User: The target is the phosphocarrier protein HPr from Psittacicella: MTVSKDLIITAPHGIHMRPATAFAKAAKEFESKVTITAAGETVSAKSPVKIISLNLAKDTAITLTCDGADEEKALETLSALINTLE

The starting design is a minibinder of 73 residues: NEENMTEEERLEMELRKAKEHLRRLKIILRNTIRRLRRLGGSASPELRNFFRLVIEEIRRTIRRIRRLERALQ

Predicted starting complex, target first:
Amino acid sequence: MTVSKDLIITAPHGIHMRPATAFAKAAKEFESKVTITAAGETVSAKSPVKIISLNLAKDTAITLTCDGADEEKALETLSALINTLE
Amino acid sequence: NEENMTEEERLEMELRKAKEHLRRLKIILRNTIRRLRRLGGSASPELRNFFRLVIEEIRRTIRRIRRLERALQ
Repeated sequence: MTVSKDLIITAPHGIHMRPATAFAKAAKEFESKVTITAAGETVSAKSPVKIISLNLAKDTAITLTCDGADEEKALETLSALINTLE
Repeated sequence: NEENMTEEERLEMELRKAKEHLRRLKIILRNTIRRLRRLGGSASPELRNFFRLVIEEIRRTIRRIRRLERALQ
């Protein structure tokens, strides 16, 4: 079973090294596979390098997807987190 | 759409994706090197680990490109 949520990046400076690292660290705490899709490209959100490769500027639309035993908790936690990072 | 593509068309699409990923990684690598040079001995362990992760992802992507190219010969 897979759960997803559509989000807009609101961080003023987008998702650069520090927020990408913090997000990937949080995503690693979940058993579920966690991916971010932007502009048709999907990457693992457990890798800060892959997150940065998406070039997630402010106002970029993404889909956050979680697939695993804890997928619902992962989606709830990570969707609330991504726009609090700077 | 994978359901409507030949195996060759699917491999070609994956090759294009891998090459674009490599292009983005090269930009990230260049920027990481510039930051490491600017900071020198003051570079944080976190930045040095990020550099290592970028290098490893580049290596994996090059291997994937080579596999895809061989499959298309």

Where do they meet?

Advisor: The binder's two helices cover a largely hydrophobic patch. From helix 2, Phe50 nestles among target Met17, Pro48, Val49 and Ile52, while Leu47 meets target Met17, Val54 meets target Val49, and Glu57 lies against target Val49 and Lys50. From helix 1, Ile28 rests on target Ile52 and Ser53, and Arg24 touches that serine and forms a salt bridge with target Glu41. All structures and changes in binding here are predictions, not measurements.

User: With the starting design as the reference, what happens on mutating binder Ile28 to Thr and Glu57 to Tyr?

Advisor: The modelled interaction gets much weaker, and the variant has no reliable placement. Threonine may be too polar for target Ile52, or tyrosine too bulky beside target Val49 and Lys50, but their effects cannot be separated.

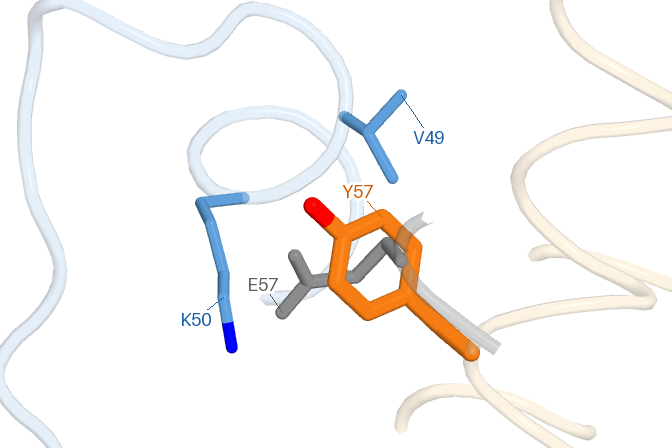
Binder Glu57 to Tyr beside target Val49 and Lys50, with the old side chain gray, the new one orange and target residues blue. The close-ups each come from a single predicted structure, whose polar contacts are dashed; the description keeps to bonds found in a majority of the models.

User: What about Phe50 to Ile with Leu53 to Trp?

Advisor: This pair is predicted to be very damaging, leaving the binder's position uncertain. Isoleucine probably cannot fill the space of the Phe50 ring, and tryptophan may crowd a spot where leucine only grazes target Pro48 and Val49.

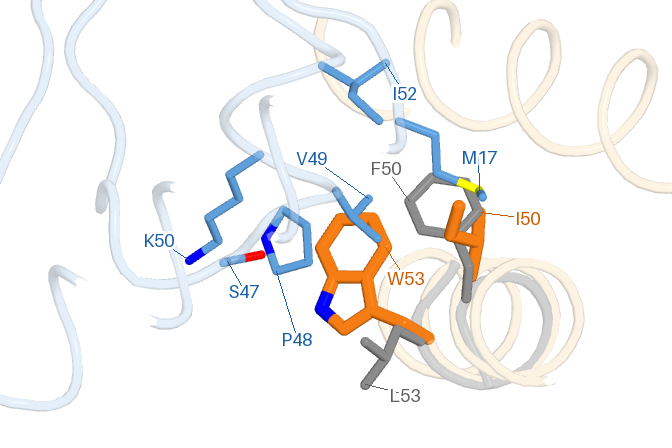
Phe50 to Ile and Leu53 to Trp, overlaid on the reference pose near target Met17, Pro48, Val49 and Ile52.

User: And Glu8 to Arg, Glu14 to His, His21 to Leu and Leu29 to His?

Advisor: The predicted effect is positive, and this variant becomes the reference. Only position 21 reaches the target: histidine brushes target Ser53, and leucine brushes target Lys50 as well. Leucine may suit the lysine's hydrocarbon stem, but these light contacts cannot assign credit to any one mutation.

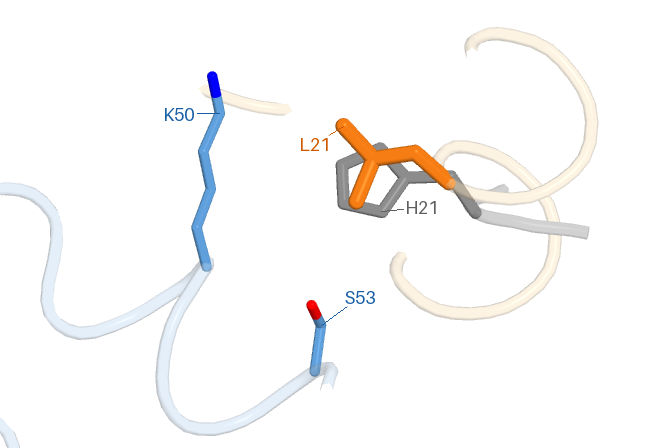
His21 to Leu near target Lys50 and Ser53.

User: What does Ile28 to Val do alone?

Advisor: It is predicted to improve binding and joins the reference. Valine keeps the packing on target Ile52 and Ser53 with one carbon fewer. Elsewhere, binder Leu47 regains its starting contact with target Met17, while binder Arg24 loses its salt bridge to target Glu41. The smaller side chain perhaps lets the helices settle more comfortably.

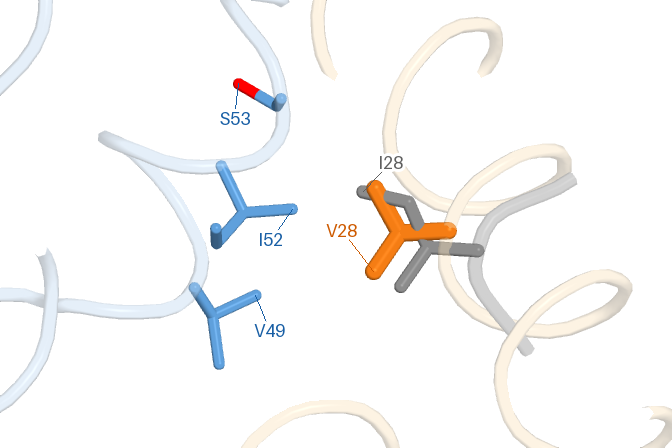
Ile28 to Val beside target Val49, Ile52 and Ser53.

User: How do Glu46 to Arg, Phe50 to Ala, Val54 to Ile and Glu57 to Gln fare?

Advisor: They are predicted to impair binding severely, and no convincing complex emerges. The variant gives up the central ring and the salt bridges from binder Glu46 to target Arg18 and from binder Glu57 to target Lys50. It also adds bulk against target Val49. Any of these could contribute.

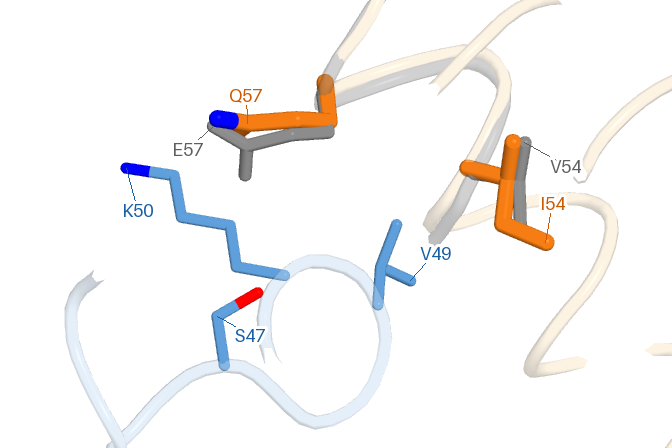
Glu57 to Gln and Val54 to Ile, overlaid on the reference pose near target Ser47, Val49 and Lys50.

User: Suppose two side chains trade places, Leu47 to Phe and Phe50 to Leu?

Advisor: The predicted effect is strongly negative. Position 47 still meets target Met17, but binder Leu50 holds only target Met17 and Ile52, losing Pro48 and Val49. A ring at 47 apparently cannot stand in for one at 50.

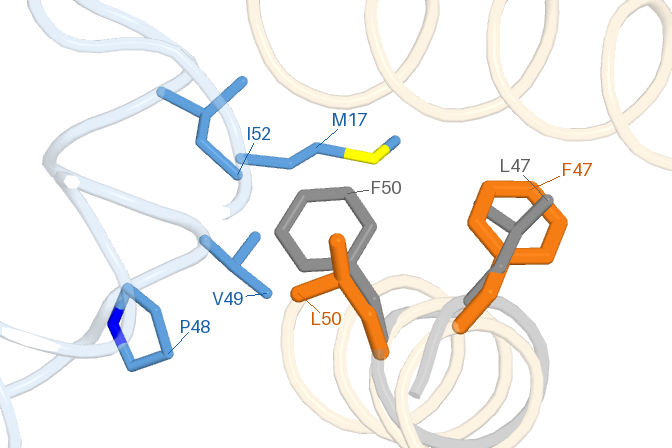
Leu47 to Phe and Phe50 to Leu with target Met17, Pro48, Val49 and Ile52.

User: What comes of Glu20 to Ala, Glu46 to Lys, Phe50 to Asn and Glu57 to Phe?

Advisor: The modelled interaction gets weaker, and the binder sits differently. Alanine removes a like charge near target Glu41, but the salt bridges to target Arg18 and Lys50 disappear, along with the central ring. Binder Lys46 now hydrogen bonds to the target backbone at Asn55, and binder Asn50 does so at Asp59 and Ala61. Binder Phe57 lies on target Asp6, Ala61 and Ile62. These contacts seem a poor exchange for the original patch.

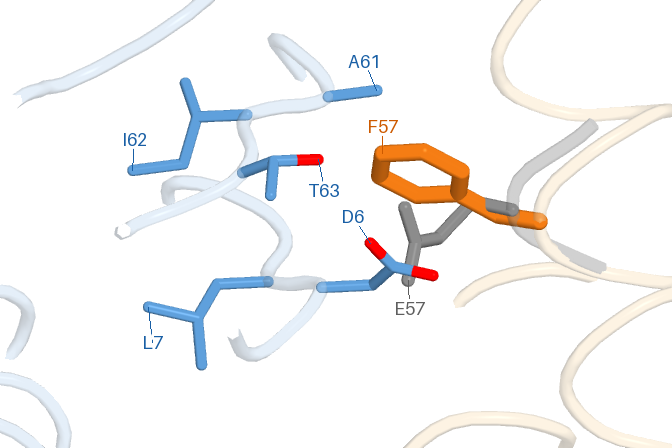
Glu57 to Phe near target Asp6, Ala61 and Ile62, with the old binder overlaid on the new pose.

User: Does Arg70 to Ala matter?

Advisor: It is predicted to be tolerated, with essentially no change, so the reference keeps arginine. Neither side chain makes lasting contact with the target from this end of helix 2.

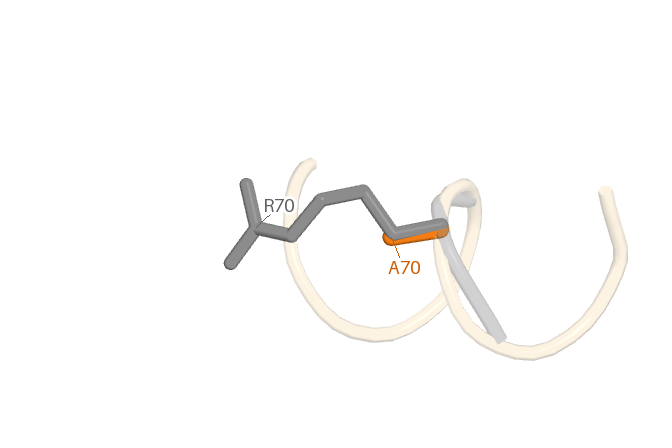
Arg70 to Ala, with no target residue close enough to show.

User: What about Lys17 to Leu, Phe50 to Ile, Leu53 to Ala and Glu57 to Ile?

Advisor: Predicted binding falls sharply, with no dependable pose. Binder position 17 is off the interface in the reference and Leu53 is marginal, so the likelier causes are losing the Phe50 ring and the charge pairing with target Lys50.

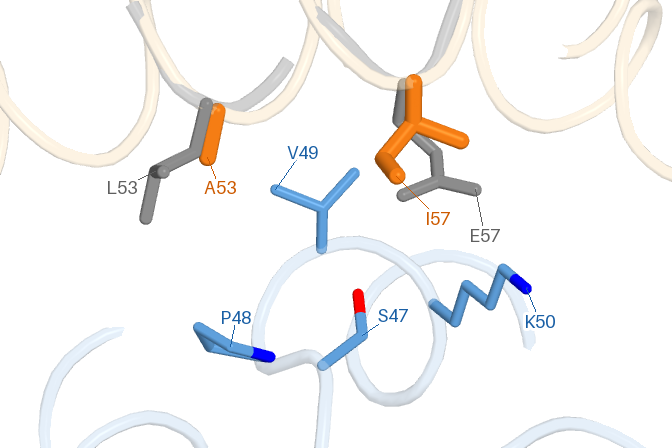
Glu57 to Ile and Leu53 to Ala, overlaid on the reference pose near target Pro48, Val49 and Lys50.

User: And Phe50 to Tyr by itself?

Advisor: That is predicted to be highly damaging. Tyrosine retains contact with target Met17, Val49 and Ile52 but loses target Pro48. The only addition is a hydroxyl, which suggests that this nonpolar site lacks either the room or a hydrogen bond partner for it.

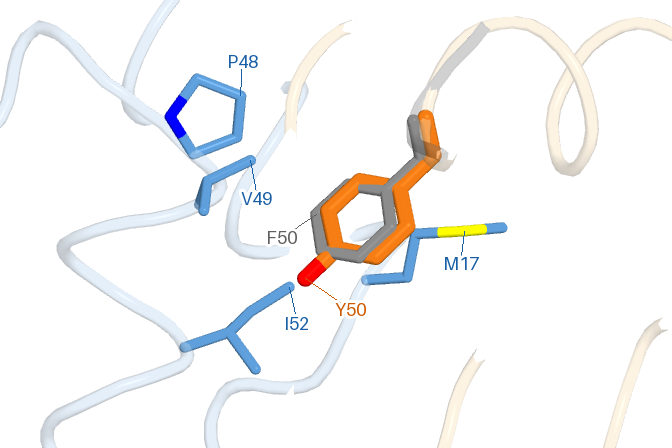
Phe50 to Tyr among target Met17, Pro48, Val49 and Ile52.

User: What if Phe50 to Tyr comes with Leu25 to Phe, Val28 to Ile and Glu57 to Arg?

Advisor: The modelled interaction is far weaker than the reference's, and its geometry is unresolved. Besides carrying the hydroxyl, this variant enlarges the helix 1 side chains facing target Val49, Ile52 and Ser53 and puts a positive charge where target Lys50 had an acidic partner. Crowding and repulsion are both plausible.

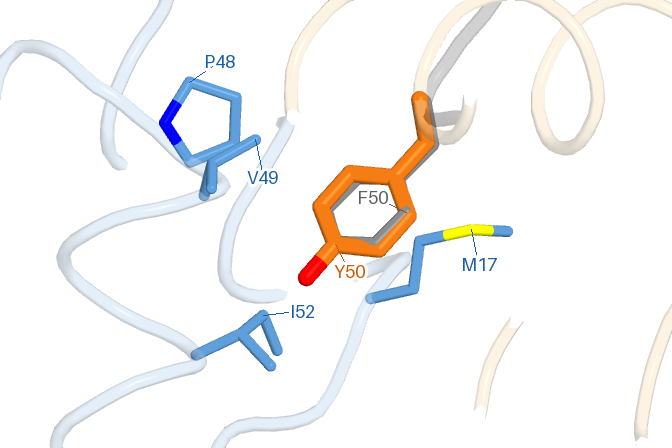
Phe50 to Tyr, overlaid on the reference pose among target Met17, Pro48, Val49 and Ile52.

User: How about Leu25 to His and Glu46 to Pro?

Advisor: Together they are predicted to impair binding greatly. Histidine skims target Val49 and Ser53, as leucine does, and also target Lys50. Proline loses the salt bridge to target Arg18, hardly reaches target Met17 and may distort the local backbone. A new hydrogen bond from binder Glu57 to target Ser47 evidently does not compensate.

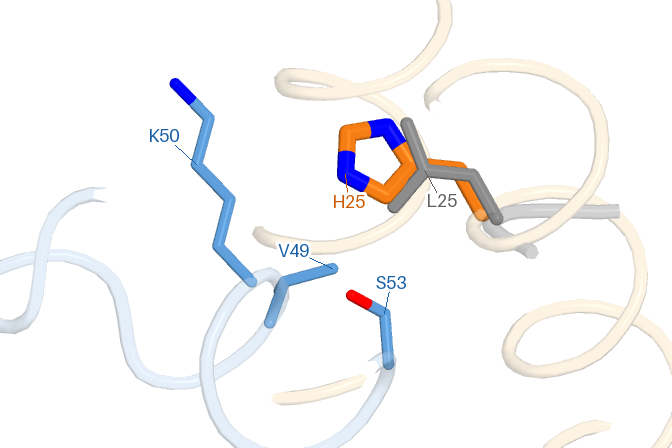
Leu25 to His beside target Val49, Lys50 and Ser53.

User: What do Lys17 to Arg and Val28 to Ile do?

Advisor: They have a large negative predicted effect. Binder position 17 stays clear of the target, and isoleucine touches target Ile52 and Ser53 as valine does, but binder Arg24 loses its hydrogen bond to that serine's backbone. This fits the earlier preference for valine, though a contribution from the new arginine cannot be excluded.

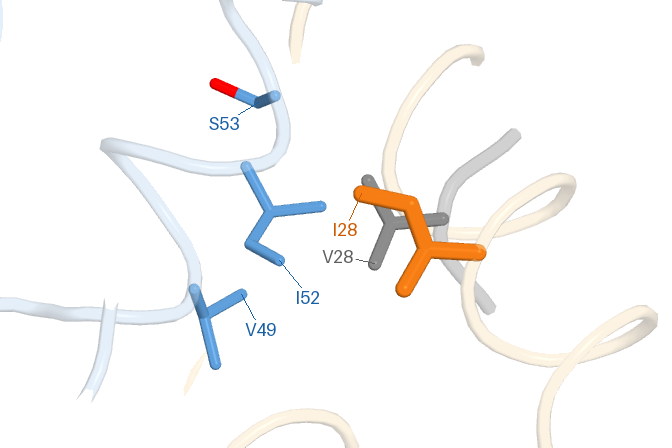
Val28 to Ile beside target Val49, Ile52 and Ser53.

User: And Arg24 to Trp with Leu47 to Tyr?

Advisor: The modelled interaction weakens greatly, and the binder cannot be placed with confidence. Tryptophan is unlikely to reproduce arginine's hydrogen bond to the backbone of target Ser53, and tyrosine may fit target Met17 less well than leucine.

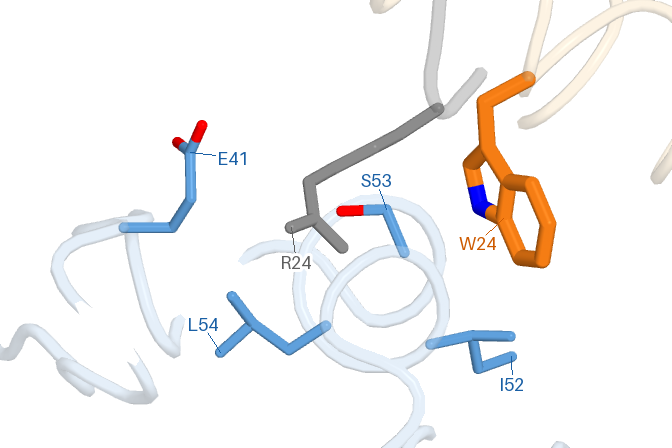
Arg24 to Trp near target Glu41, Ile52, Ser53 and Leu54.

User: What follows from Lys17 to Arg, Leu21 to His, Glu46 to Lys and Val54 to Ile?

Advisor: The set is predicted to be severely damaging, with no clear docking arrangement. In the reference, binder Leu21 leans on target Lys50, binder Glu46 pairs with target Arg18, and binder Val54 meets target Val49. Disturbed packing or repulsion from that arginine could be responsible.

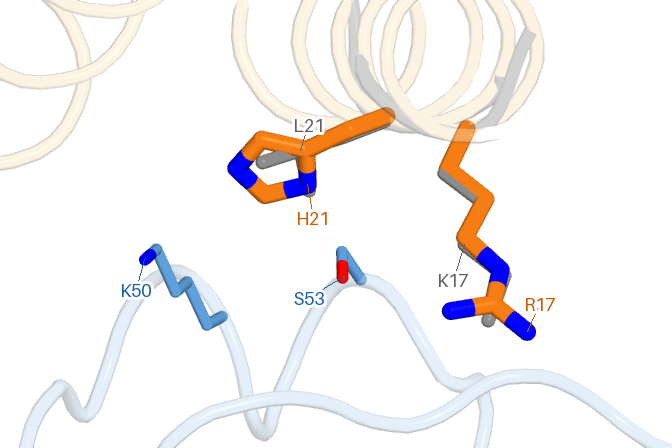
Leu21 to His and Lys17 to Arg, overlaid on the reference pose near target Lys50 and Ser53.

User: How do Glu7 to Pro and Leu25 to Val compare?

Advisor: They are predicted to be advantageous, and both enter the reference. Leucine only grazes target Val49 and Ser53, whereas valine sits firmly against target Val49. Binder position 7 makes no steady contact either way, so valine's fit is the more visible explanation, though it is not tested alone.

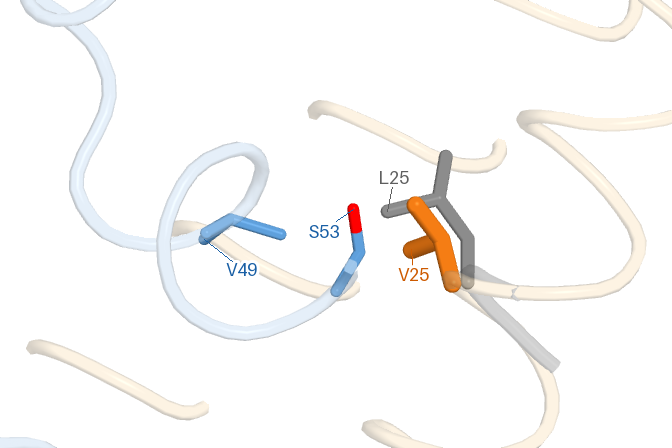
Leu25 to Val beside target Val49 and Ser53.

User: What about Glu46 to Leu?

Advisor: Predicted binding is about unchanged, and glutamate stays. In this reference it only brushes target Met17 and Arg18, so there is no salt bridge to lose. Leucine packs against both and against target Thr21, but the contacts do not explain why that brings no gain.

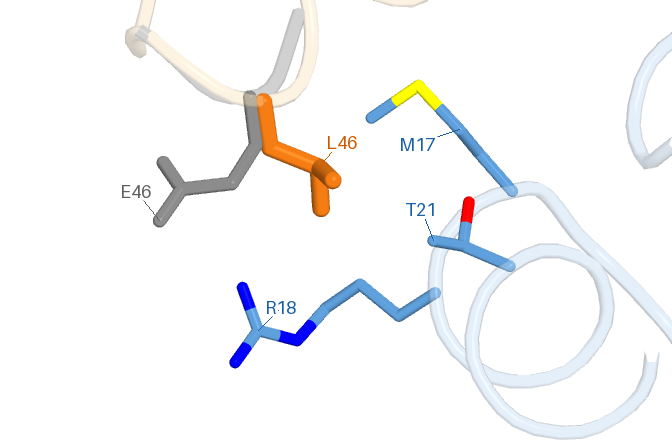
Glu46 to Leu beside target Met17, Arg18 and Thr21.

User: What happens with Arg24 to Glu and Leu47 to Tyr?

Advisor: The modelled interaction gets much weaker, with no trustworthy placement, so the reference stands. Glutamate cannot donate arginine's hydrogen bond to the backbone of target Ser53 and may be repelled by target Glu41. Tyrosine again replaces the leucine that meets target Met17, and since both variants carrying it also change binder Arg24, either position could be responsible.

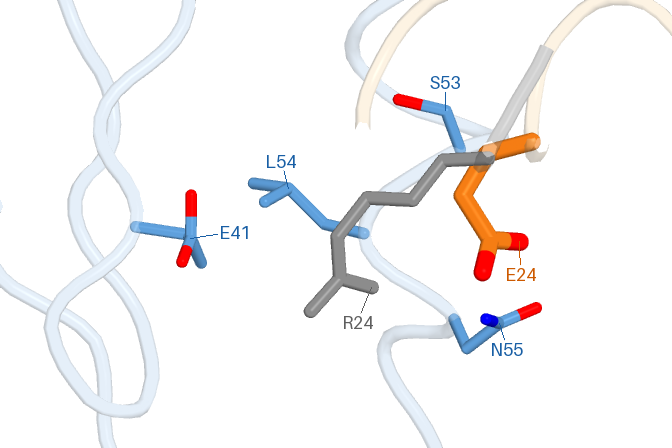
Arg24 to Glu near target Glu41, Ser53, Leu54 and Asn55.

User: Which design comes out best overall?

Advisor: The current reference, which has a confidently modelled interface and is predicted to bind far better than the start: NEENMTPRERLEMHLRKAKELLRRVKIVHRNTIRRLRRLGGSASPELRNFFRLVIEEIRRTIRRIRRLERALQ

It carries Glu7 to Pro, Glu8 to Arg, Glu14 to His, His21 to Leu, Leu25 to Val, Ile28 to Val and Leu29 to His.

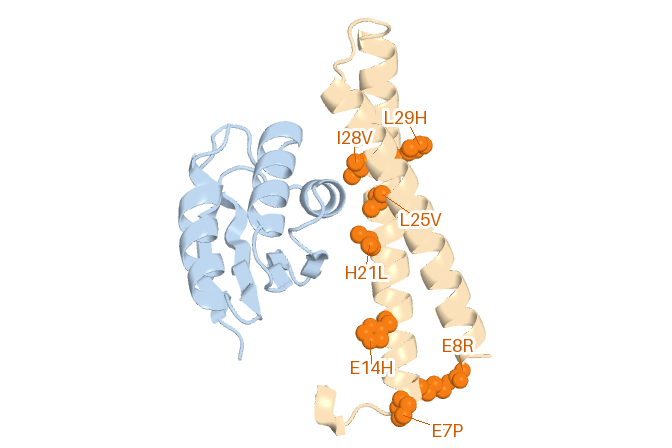
The final complex, with the target pale blue, the binder pale orange and side chains that differ from the start as orange spheres.

User: So what does this target want from a binder?

Advisor: The predictions favor phenylalanine at binder position 50, set among target Met17, Pro48, Val49 and Ile52, with modest aliphatic side chains around it. Binder Val25 and Val54 cover target Val49, binder Val28 covers target Ile52 and Ser53, and leucines at 21 and 47 meet target Lys50 and Met17, respectively. At the rim, the favored design keeps Arg24 for the backbone of target Ser53 and Glu57 for the charge of target Lys50, although neither is changed in isolation. Binder position 46 accepts glutamate or leucine.

Above all, the predictions argue against replacing Phe50, even with tyrosine, and they prefer valine to isoleucine at 28. With less certainty, since those mutations come in groups, they also discourage bulky aromatics around the central ring and positive charges at binder positions 46 and 57, opposite target Arg18 and Lys50.